Designing a nanobody against a DUF4160 protein

This site on a DUF4160 domain-containing protein from the Terrabacteria group poses a mixed chemical problem. Acidic and basic side chains sit among aromatic and aliphatic ones, across helices and loops, so a binder has to cover greasy surface while accommodating charges of both signs.

The target sequence: MPELCRFNGLIIRMFFDDVKRHYKPHVHVIYNKYKATIALDGEVLSGKLPAKEMKRVLAWITLREDELYEAWTKAVRKEDFGKINP

The starting nanobody: QVQLQESGGGLVQAGGSLRLSCVASGRIYSRDVMVWFRQAPGKERKFVAAIVLDAPRYAESVKGRFTISRDNAKNTVHLQMNSLKPEDTAVYYCHSDDMRTKGKYWGKGTQVTVSS

Residues are numbered sequentially along each chain, without an antibody numbering scheme. All structures and effects on binding here are computed, and none has been tested experimentally. Each variant makes replacements in the working design, the best nanobody so far, and is compared with it.

1. Problem: In the binder's CDR2, Leu53 rests against the target's Tyr69, and Asp54 hydrogen-bonds to the backbone of the target's Arg77. Should Leu53Arg/Asp54Asn be avoided?

Solution: Yes, predicted binding drops. Arg53 still meets Tyr69, but Asn54 only grazes Arg77. Making this loop more positive beside a target arginine may be unfavorable, though neither replacement can be blamed individually. The starting design stays.

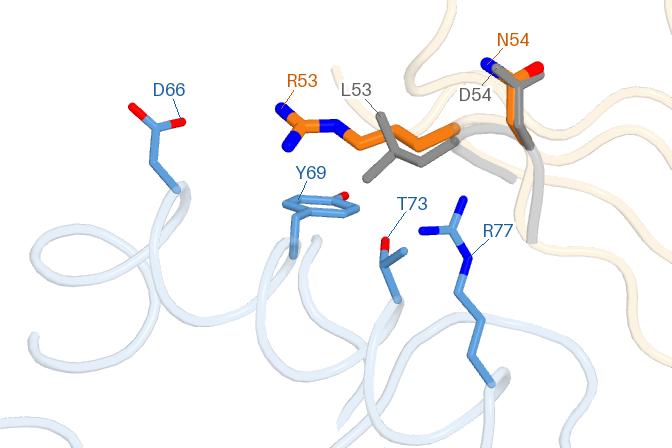
Leu53Arg/Asp54Asn near the target's Tyr69 and Arg77, with old side chains in gray, new ones in orange and target residues in blue. The close-ups each come from a single predicted structure, whose polar contacts are dashed; the text follows the consensus of the predictions, so the two can differ.

2. Problem: The binder's Asp97, in CDR3, forms a salt bridge with the target's Lys24 but also lies near its acidic Asp41 and Glu43. Is Asp97Tyr bad news for binding?

Solution: Yes, predicted binding suffers badly. Tyr97 lies against the target's Lys24 and Pro25 without the salt bridge. That charge pair seems worth more than relief from the neighboring acids, and Asp97 remains.

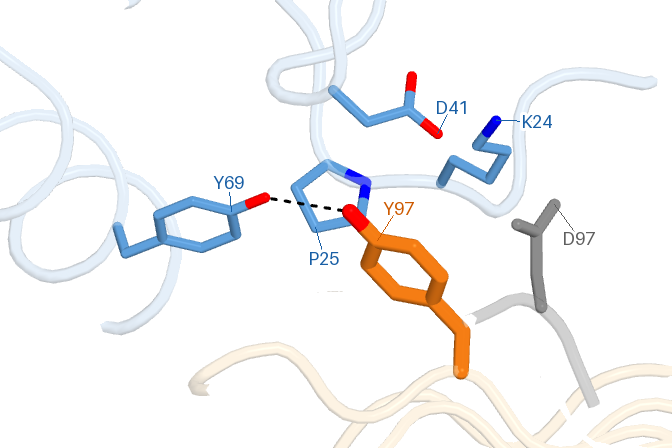
Asp97Tyr with the target's Lys24, Pro25 and Asp41.

3. Problem: The binder's Arg31, in CDR1, makes salt bridges to Glu65 and Asp66 on a target helix and leans on its Tyr69. How does Arg31Asp alter the interaction?

Solution: The predicted interaction is greatly diminished. The variant has no reliable pose, so its contacts are unknown. An acid facing two acids would probably be repelled. Arg31 stays.

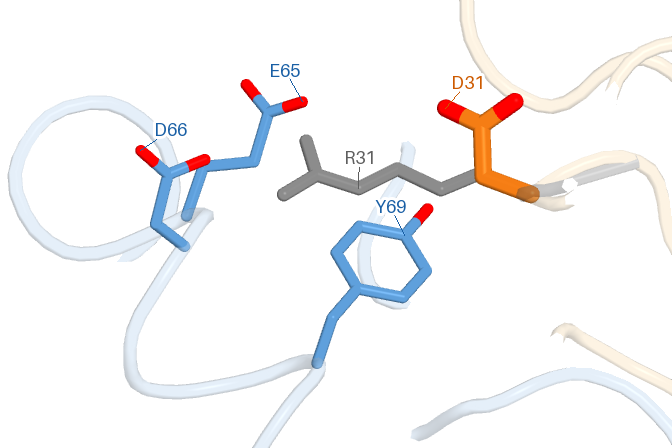
Arg31Asp laid onto the earlier design's pose, beside the target's Glu65, Asp66 and Tyr69.

4. Problem: While the binder's Arg31 pairs with those acids, its Arg57, in CDR2, touches the target's Phe16, Trp72 and Val76 and hydrogen-bonds to the backbone of its His22. Should Arg31His/Arg57Leu be avoided?

Solution: Not necessarily; the prediction is about neutral. His31 keeps the Tyr69 contact without the salt bridges, and Leu57 touches Phe16 and Val76. The two effects could be small or could cancel. Neither replacement is carried forward from this variant.

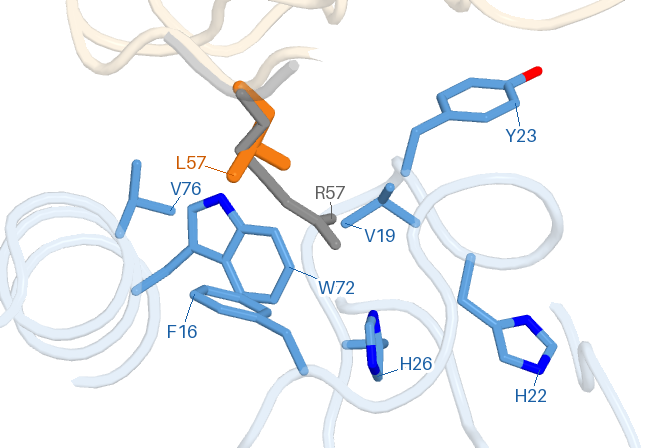
Arg57Leu, one of this variant's replacements, among the target's Phe16, His22, Trp72 and Val76.

5. Problem: The binder's Arg57 makes its backbone hydrogen bond amid the target's hydrophobic Phe16, Trp72 and Val76. Is Arg57Leu alone bad news?

Solution: No, good news: predicted binding rises. Leu57 nestles against the target's Phe16, Val19 and Val76, and the binder's Leu53 gains contact with the target's Thr73. A nonpolar side chain likely suits this patch better than a charged one, even without the hydrogen bond. By comparison, His31 appears to have canceled this gain in the previous variant. Leu57 joins the working design.

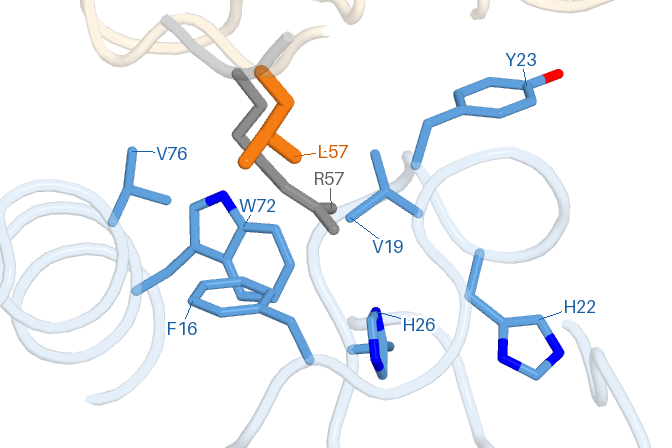
Arg57Leu with the target's Phe16, Val19, His22, Trp72 and Val76.

6. Problem: The binder's Arg31 touches the target's aromatic Tyr69 as well as Glu65 and Asp66. What does Arg31Phe do to the interaction?

Solution: It is sharply diminished in the model. Phe31 keeps only the Tyr69 contact, and ring packing apparently cannot make up for the lost salt bridges. Arg31 is retained.

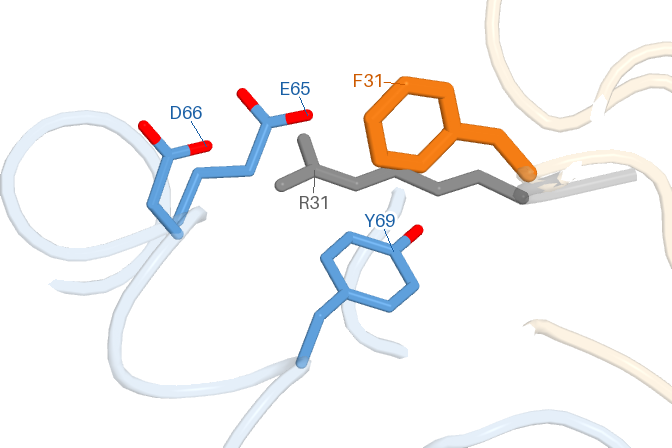
Arg31Phe beside the target's Glu65, Asp66 and Tyr69.

7. Problem: The binder's Leu57 sits against the target's Phe16, Val19 and Val76. Should Leu57Phe be avoided?

Solution: Not necessarily; expected binding is about the same. Phe57 trades Val76 for the target's Tyr23, while the binder's Lys102 loses a hydrogen bond elsewhere. The patch seems to accept either large hydrophobic side chain. Leu57 stays.

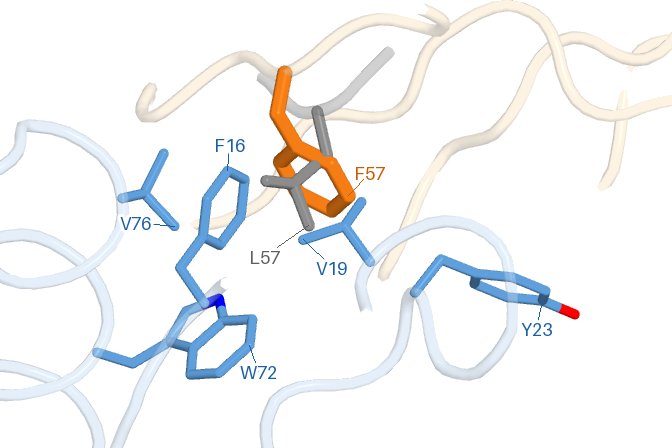
Leu57Phe among the target's Phe16, Val19, Tyr23 and Val76.

8. Problem: The binder's Lys102, in CDR3, hydrogen-bonds to the backbone of the target's Asp41. Is Lys102Tyr bad news?

Solution: Yes, modeled binding suffers. Tyr102 keeps the hydrogen bond and adds packing against Asp41, although the binder's Met99 loses the target's Leu40. The likely cost is removing a positive charge beside an acidic loop. The working design keeps Lys102.

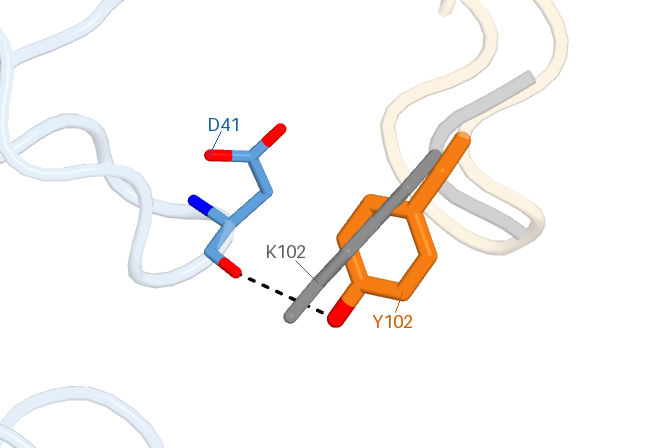
Lys102Tyr next to the target's Asp41.

9. Problem: The binder's Arg31 bridges to the target's Glu65 and Asp66, while its His95, in CDR3, only brushes the target's Tyr23. How does Arg31Leu/His95Tyr alter the interaction?

Solution: The computed interaction is much weaker. Tyr95 packs against Tyr23, but Leu31 finds no stable partner, and several other contacts rearrange. Losing the salt bridges is a plausible cause, though the effect of Tyr95 is not isolated. Neither is kept.

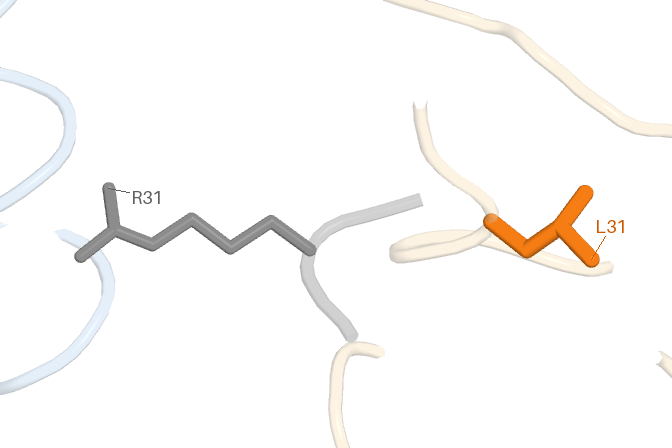
Arg31Leu, with the old binder laid onto the new pose and no target residue close enough to draw.

10. Problem: The binder's Leu53 touches the target's Tyr69 and Thr73, and its Asp97 pairs with the target's Lys24. Should Leu53Ile/Asp97Pro be avoided?

Solution: Yes, predicted binding drops steeply. The pose shifts, leaving Ile53 just skimming the target's Val76 and Arg77, and Pro97 against Tyr23 and Lys24. Proline cannot form the salt bridge and restricts the backbone, but either replacement could contribute. Both are discarded.

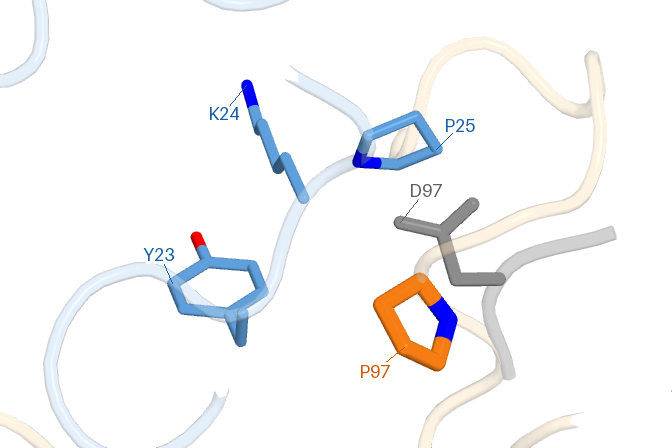
Asp97Pro near the target's Tyr23, Lys24 and Pro25, with the old binder laid onto the new pose.

11. Problem: The binder's Val52, in CDR2, rests on the target's Pro25, and its Lys102 bonds to the backbone of the target's Asp41. Is Val52Thr/Lys102Arg bad news?

Solution: No, the model has binding rising. Thr52 keeps Pro25 and adds the target's Tyr69. Arg102 hydrogen-bonds to the target backbone at Asp41 and Gly42 and packs along this loop through Glu43. Threonine preserves valine's shape and arginine offers more hydrogen-bond donors, so either might help. Both enter the working design.

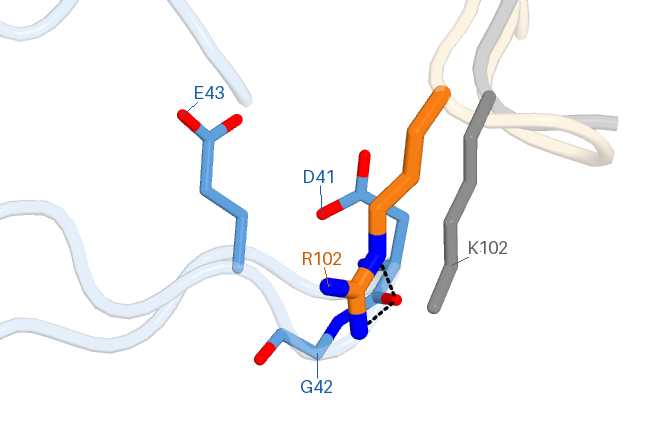
Lys102Arg along the target's Asp41, Gly42 and Glu43.

12. Problem: The binder's Arg31 still spans the target's Glu65, Asp66 and Tyr69. How does Arg31Met change the interaction?

Solution: The predicted interaction is diminished. Met31 touches only Tyr69. Methionine imitates arginine's flexible stem but lacks its charged tip, which again seems to be what matters. Arg31 remains.

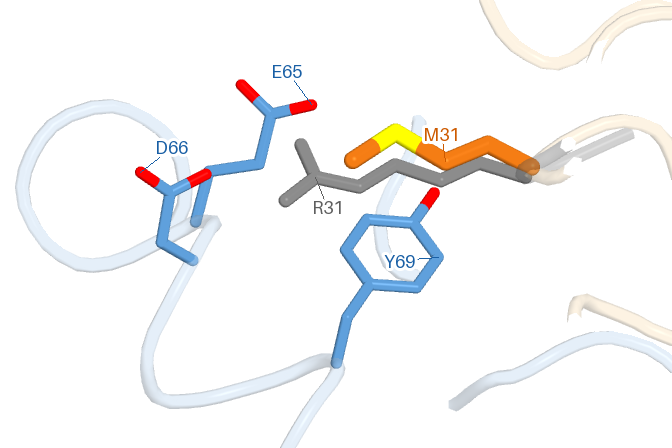
Arg31Met beside the target's Glu65, Asp66 and Tyr69.

13. Problem: The binder's small Ala50, in CDR2, lies against the target's Tyr23. Should Ala50Asp be avoided?

Solution: Yes, expected binding falls a long way. Asp50 hardly reaches Tyr23, and the binder's Phe47 and Leu57 both lose that ring. The binder's Glu60 also ends up near the target's like-charged Asp18. A larger, charged side chain probably disrupts the snug fit around the tyrosine. Ala50 stays.

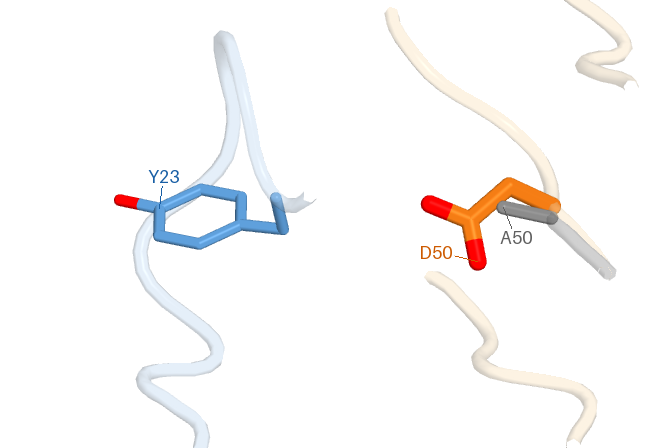
Ala50Asp next to the target's Tyr23.

14. Problem: The binder's Val33, in CDR1, contacts the target's Tyr23 and Lys24. Is Val33Thr bad news?

Solution: No, good news: computed binding improves. Thr33 touches only Lys24, and the binder's Met99 moves from the target's Lys24 and Leu40 to its Glu65 and Tyr69. A hydroxyl may suit this charged neighborhood, but the contacts do not clearly explain the gain. Thr33 is carried forward.

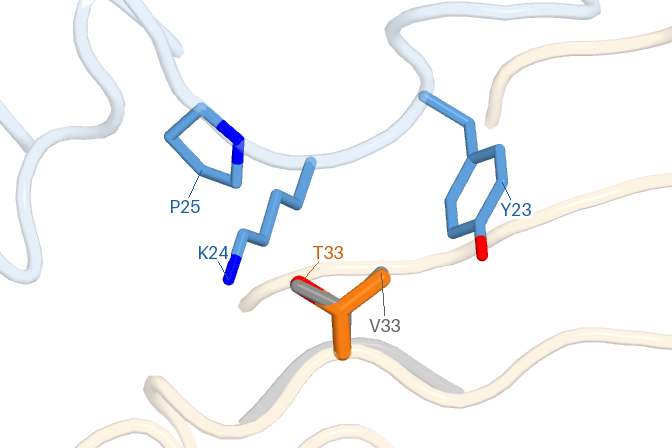
Val33Thr with the target's Tyr23, Lys24 and Pro25.

15. Problem: The binder's Thr52 now touches just the target's Pro25. How does Thr52Arg alter the interaction?

Solution: The model predicts a far weaker interaction and cannot place the variant with confidence. A long, charged side chain may not fit where compact valine and threonine do. Thr52 is retained.

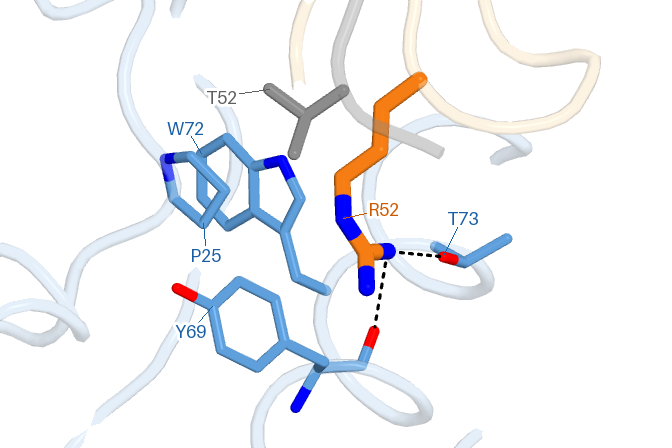
Thr52Arg laid against the target's Pro25, Tyr69, Trp72 and Thr73.

16. Problem: The binder's Arg102 runs along the target's Asp41, Gly42 and Glu43, hydrogen-bonding to the backbone. Should the reversal Arg102Lys be avoided?

Solution: Not necessarily; predicted binding is roughly unchanged. Lys102 contacts only Asp41, so the shared positive charge probably counts for more than arginine's extra reach. This hints that Thr52 supplied the gain in variant 11, although position 33 has changed since. Arg102 stays.

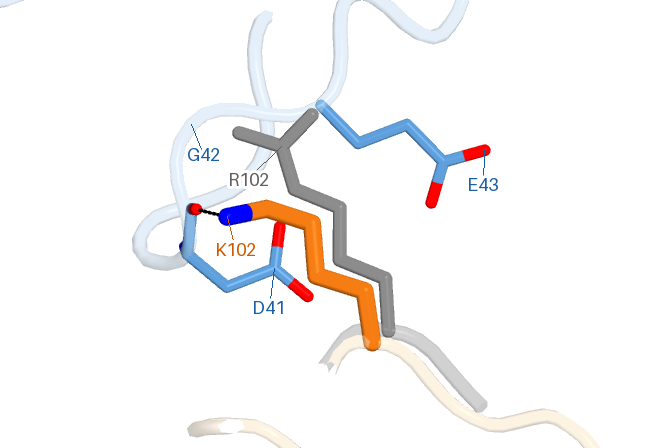
Arg102Lys along the target's Asp41, Gly42 and Glu43.

17. Problem: The binder's Ala50 offers the target's Tyr23 only a methyl group. Is Ala50Leu bad news?

Solution: Yes, modeled binding suffers greatly. Leu50 still touches Tyr23, but the binder's Leu57 loses the target's Tyr23 and Trp72, and its Phe47 loses the target's Lys20. Since both aspartate and leucine fare poorly, limited room is the likely explanation. Ala50 remains.

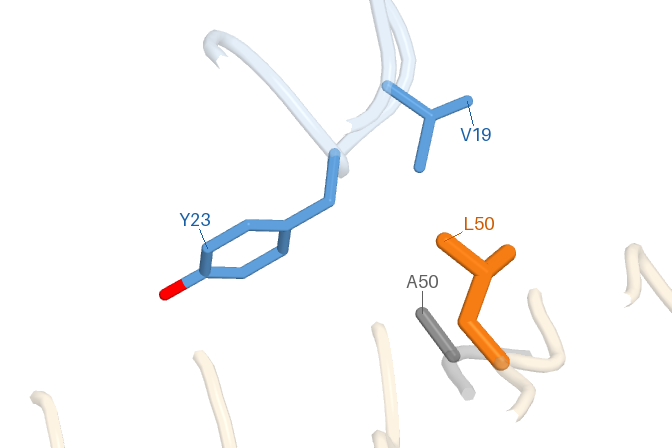
Ala50Leu near the target's Val19 and Tyr23.

18. Problem: The binder's Leu57 now contacts the target's Val19, Tyr23, Trp72 and Val76. Its Lys104, in CDR3, forms a salt bridge with the target's Glu43 while lying near the target's Lys24. What does Leu57Val/Lys104Asp do to the interaction?

Solution: It is greatly diminished in the prediction. Val57 picks up the target's Phe16 but misses Tyr23 and Trp72, and Asp104 makes no lasting contact. Shorter reach, charge reversal beside an acidic loop, or both could be responsible. Neither replacement is adopted.

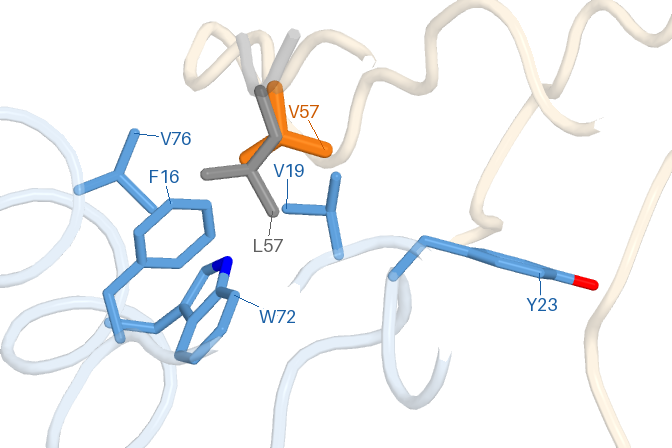
Leu57Val among the target's Phe16, Val19, Tyr23, Trp72 and Val76.

19. Problem: The binder's Asp97 still pairs with the target's Lys24, close to its Asp41 and Glu43. Should Asp97Ser be avoided?

Solution: Yes, predicted binding plunges, and no trustworthy pose emerges. Small serine fares poorly just as bulky tyrosine does, which points to the missing negative charge as the cause. Asp97 stays.

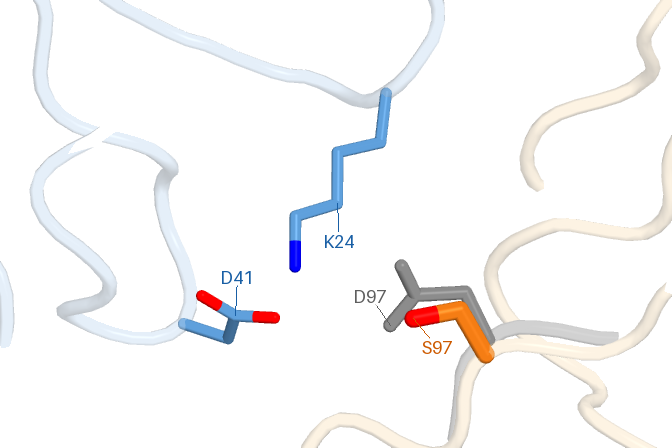
Asp97Ser laid onto the earlier design's pose, near the target's Lys24 and Asp41.

The best design overall is variant 14, which carries Val33Thr/Val52Thr/Arg57Leu/Lys102Arg. It is predicted to bind far better than the starting nanobody, and its interface is modeled with confidence.

The final sequence: QVQLQESGGGLVQAGGSLRLSCVASGRIYSRDTMVWFRQAPGKERKFVAAITLDAPLYAESVKGRFTISRDNAKNTVHLQMNSLKPEDTAVYYCHSDDMRTRGKYWGKGTQVTVSS

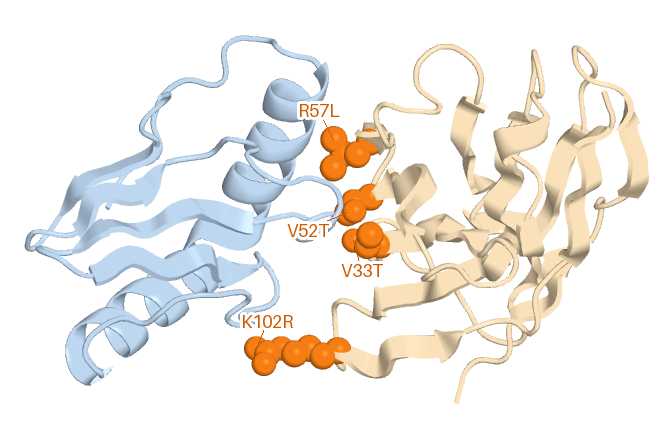
The whole final complex, with the target in pale blue, the binder in pale orange and side chains that differ from the start as orange spheres.

So what does this target want? The predictions favor matched charges first: the binder's Arg31 against the target's Glu65 and Asp66, its Asp97 against the target's Lys24, and arginine or lysine at binder position 102 beside the target's Asp41 loop. The binder's Asp54 and Lys104 also form salt bridges, to the target's Arg77 and Glu43, though neither is tested alone.

For the nonpolar surface, the predictions favor leucine or phenylalanine at binder position 57, facing the patch around the target's Val19 and Val76. The target's Tyr23 is cradled by the binder's Val35, Phe37, Phe47 and Ala50, and that alanine is best left small. Compact threonines are favored at binder positions 33 and 52, with more direct evidence for 33.

The models argue against trading the charges at binder positions 31, 97 or 102 for uncharged side chains, placing an acid at 31, and crowding positions 50 or 52.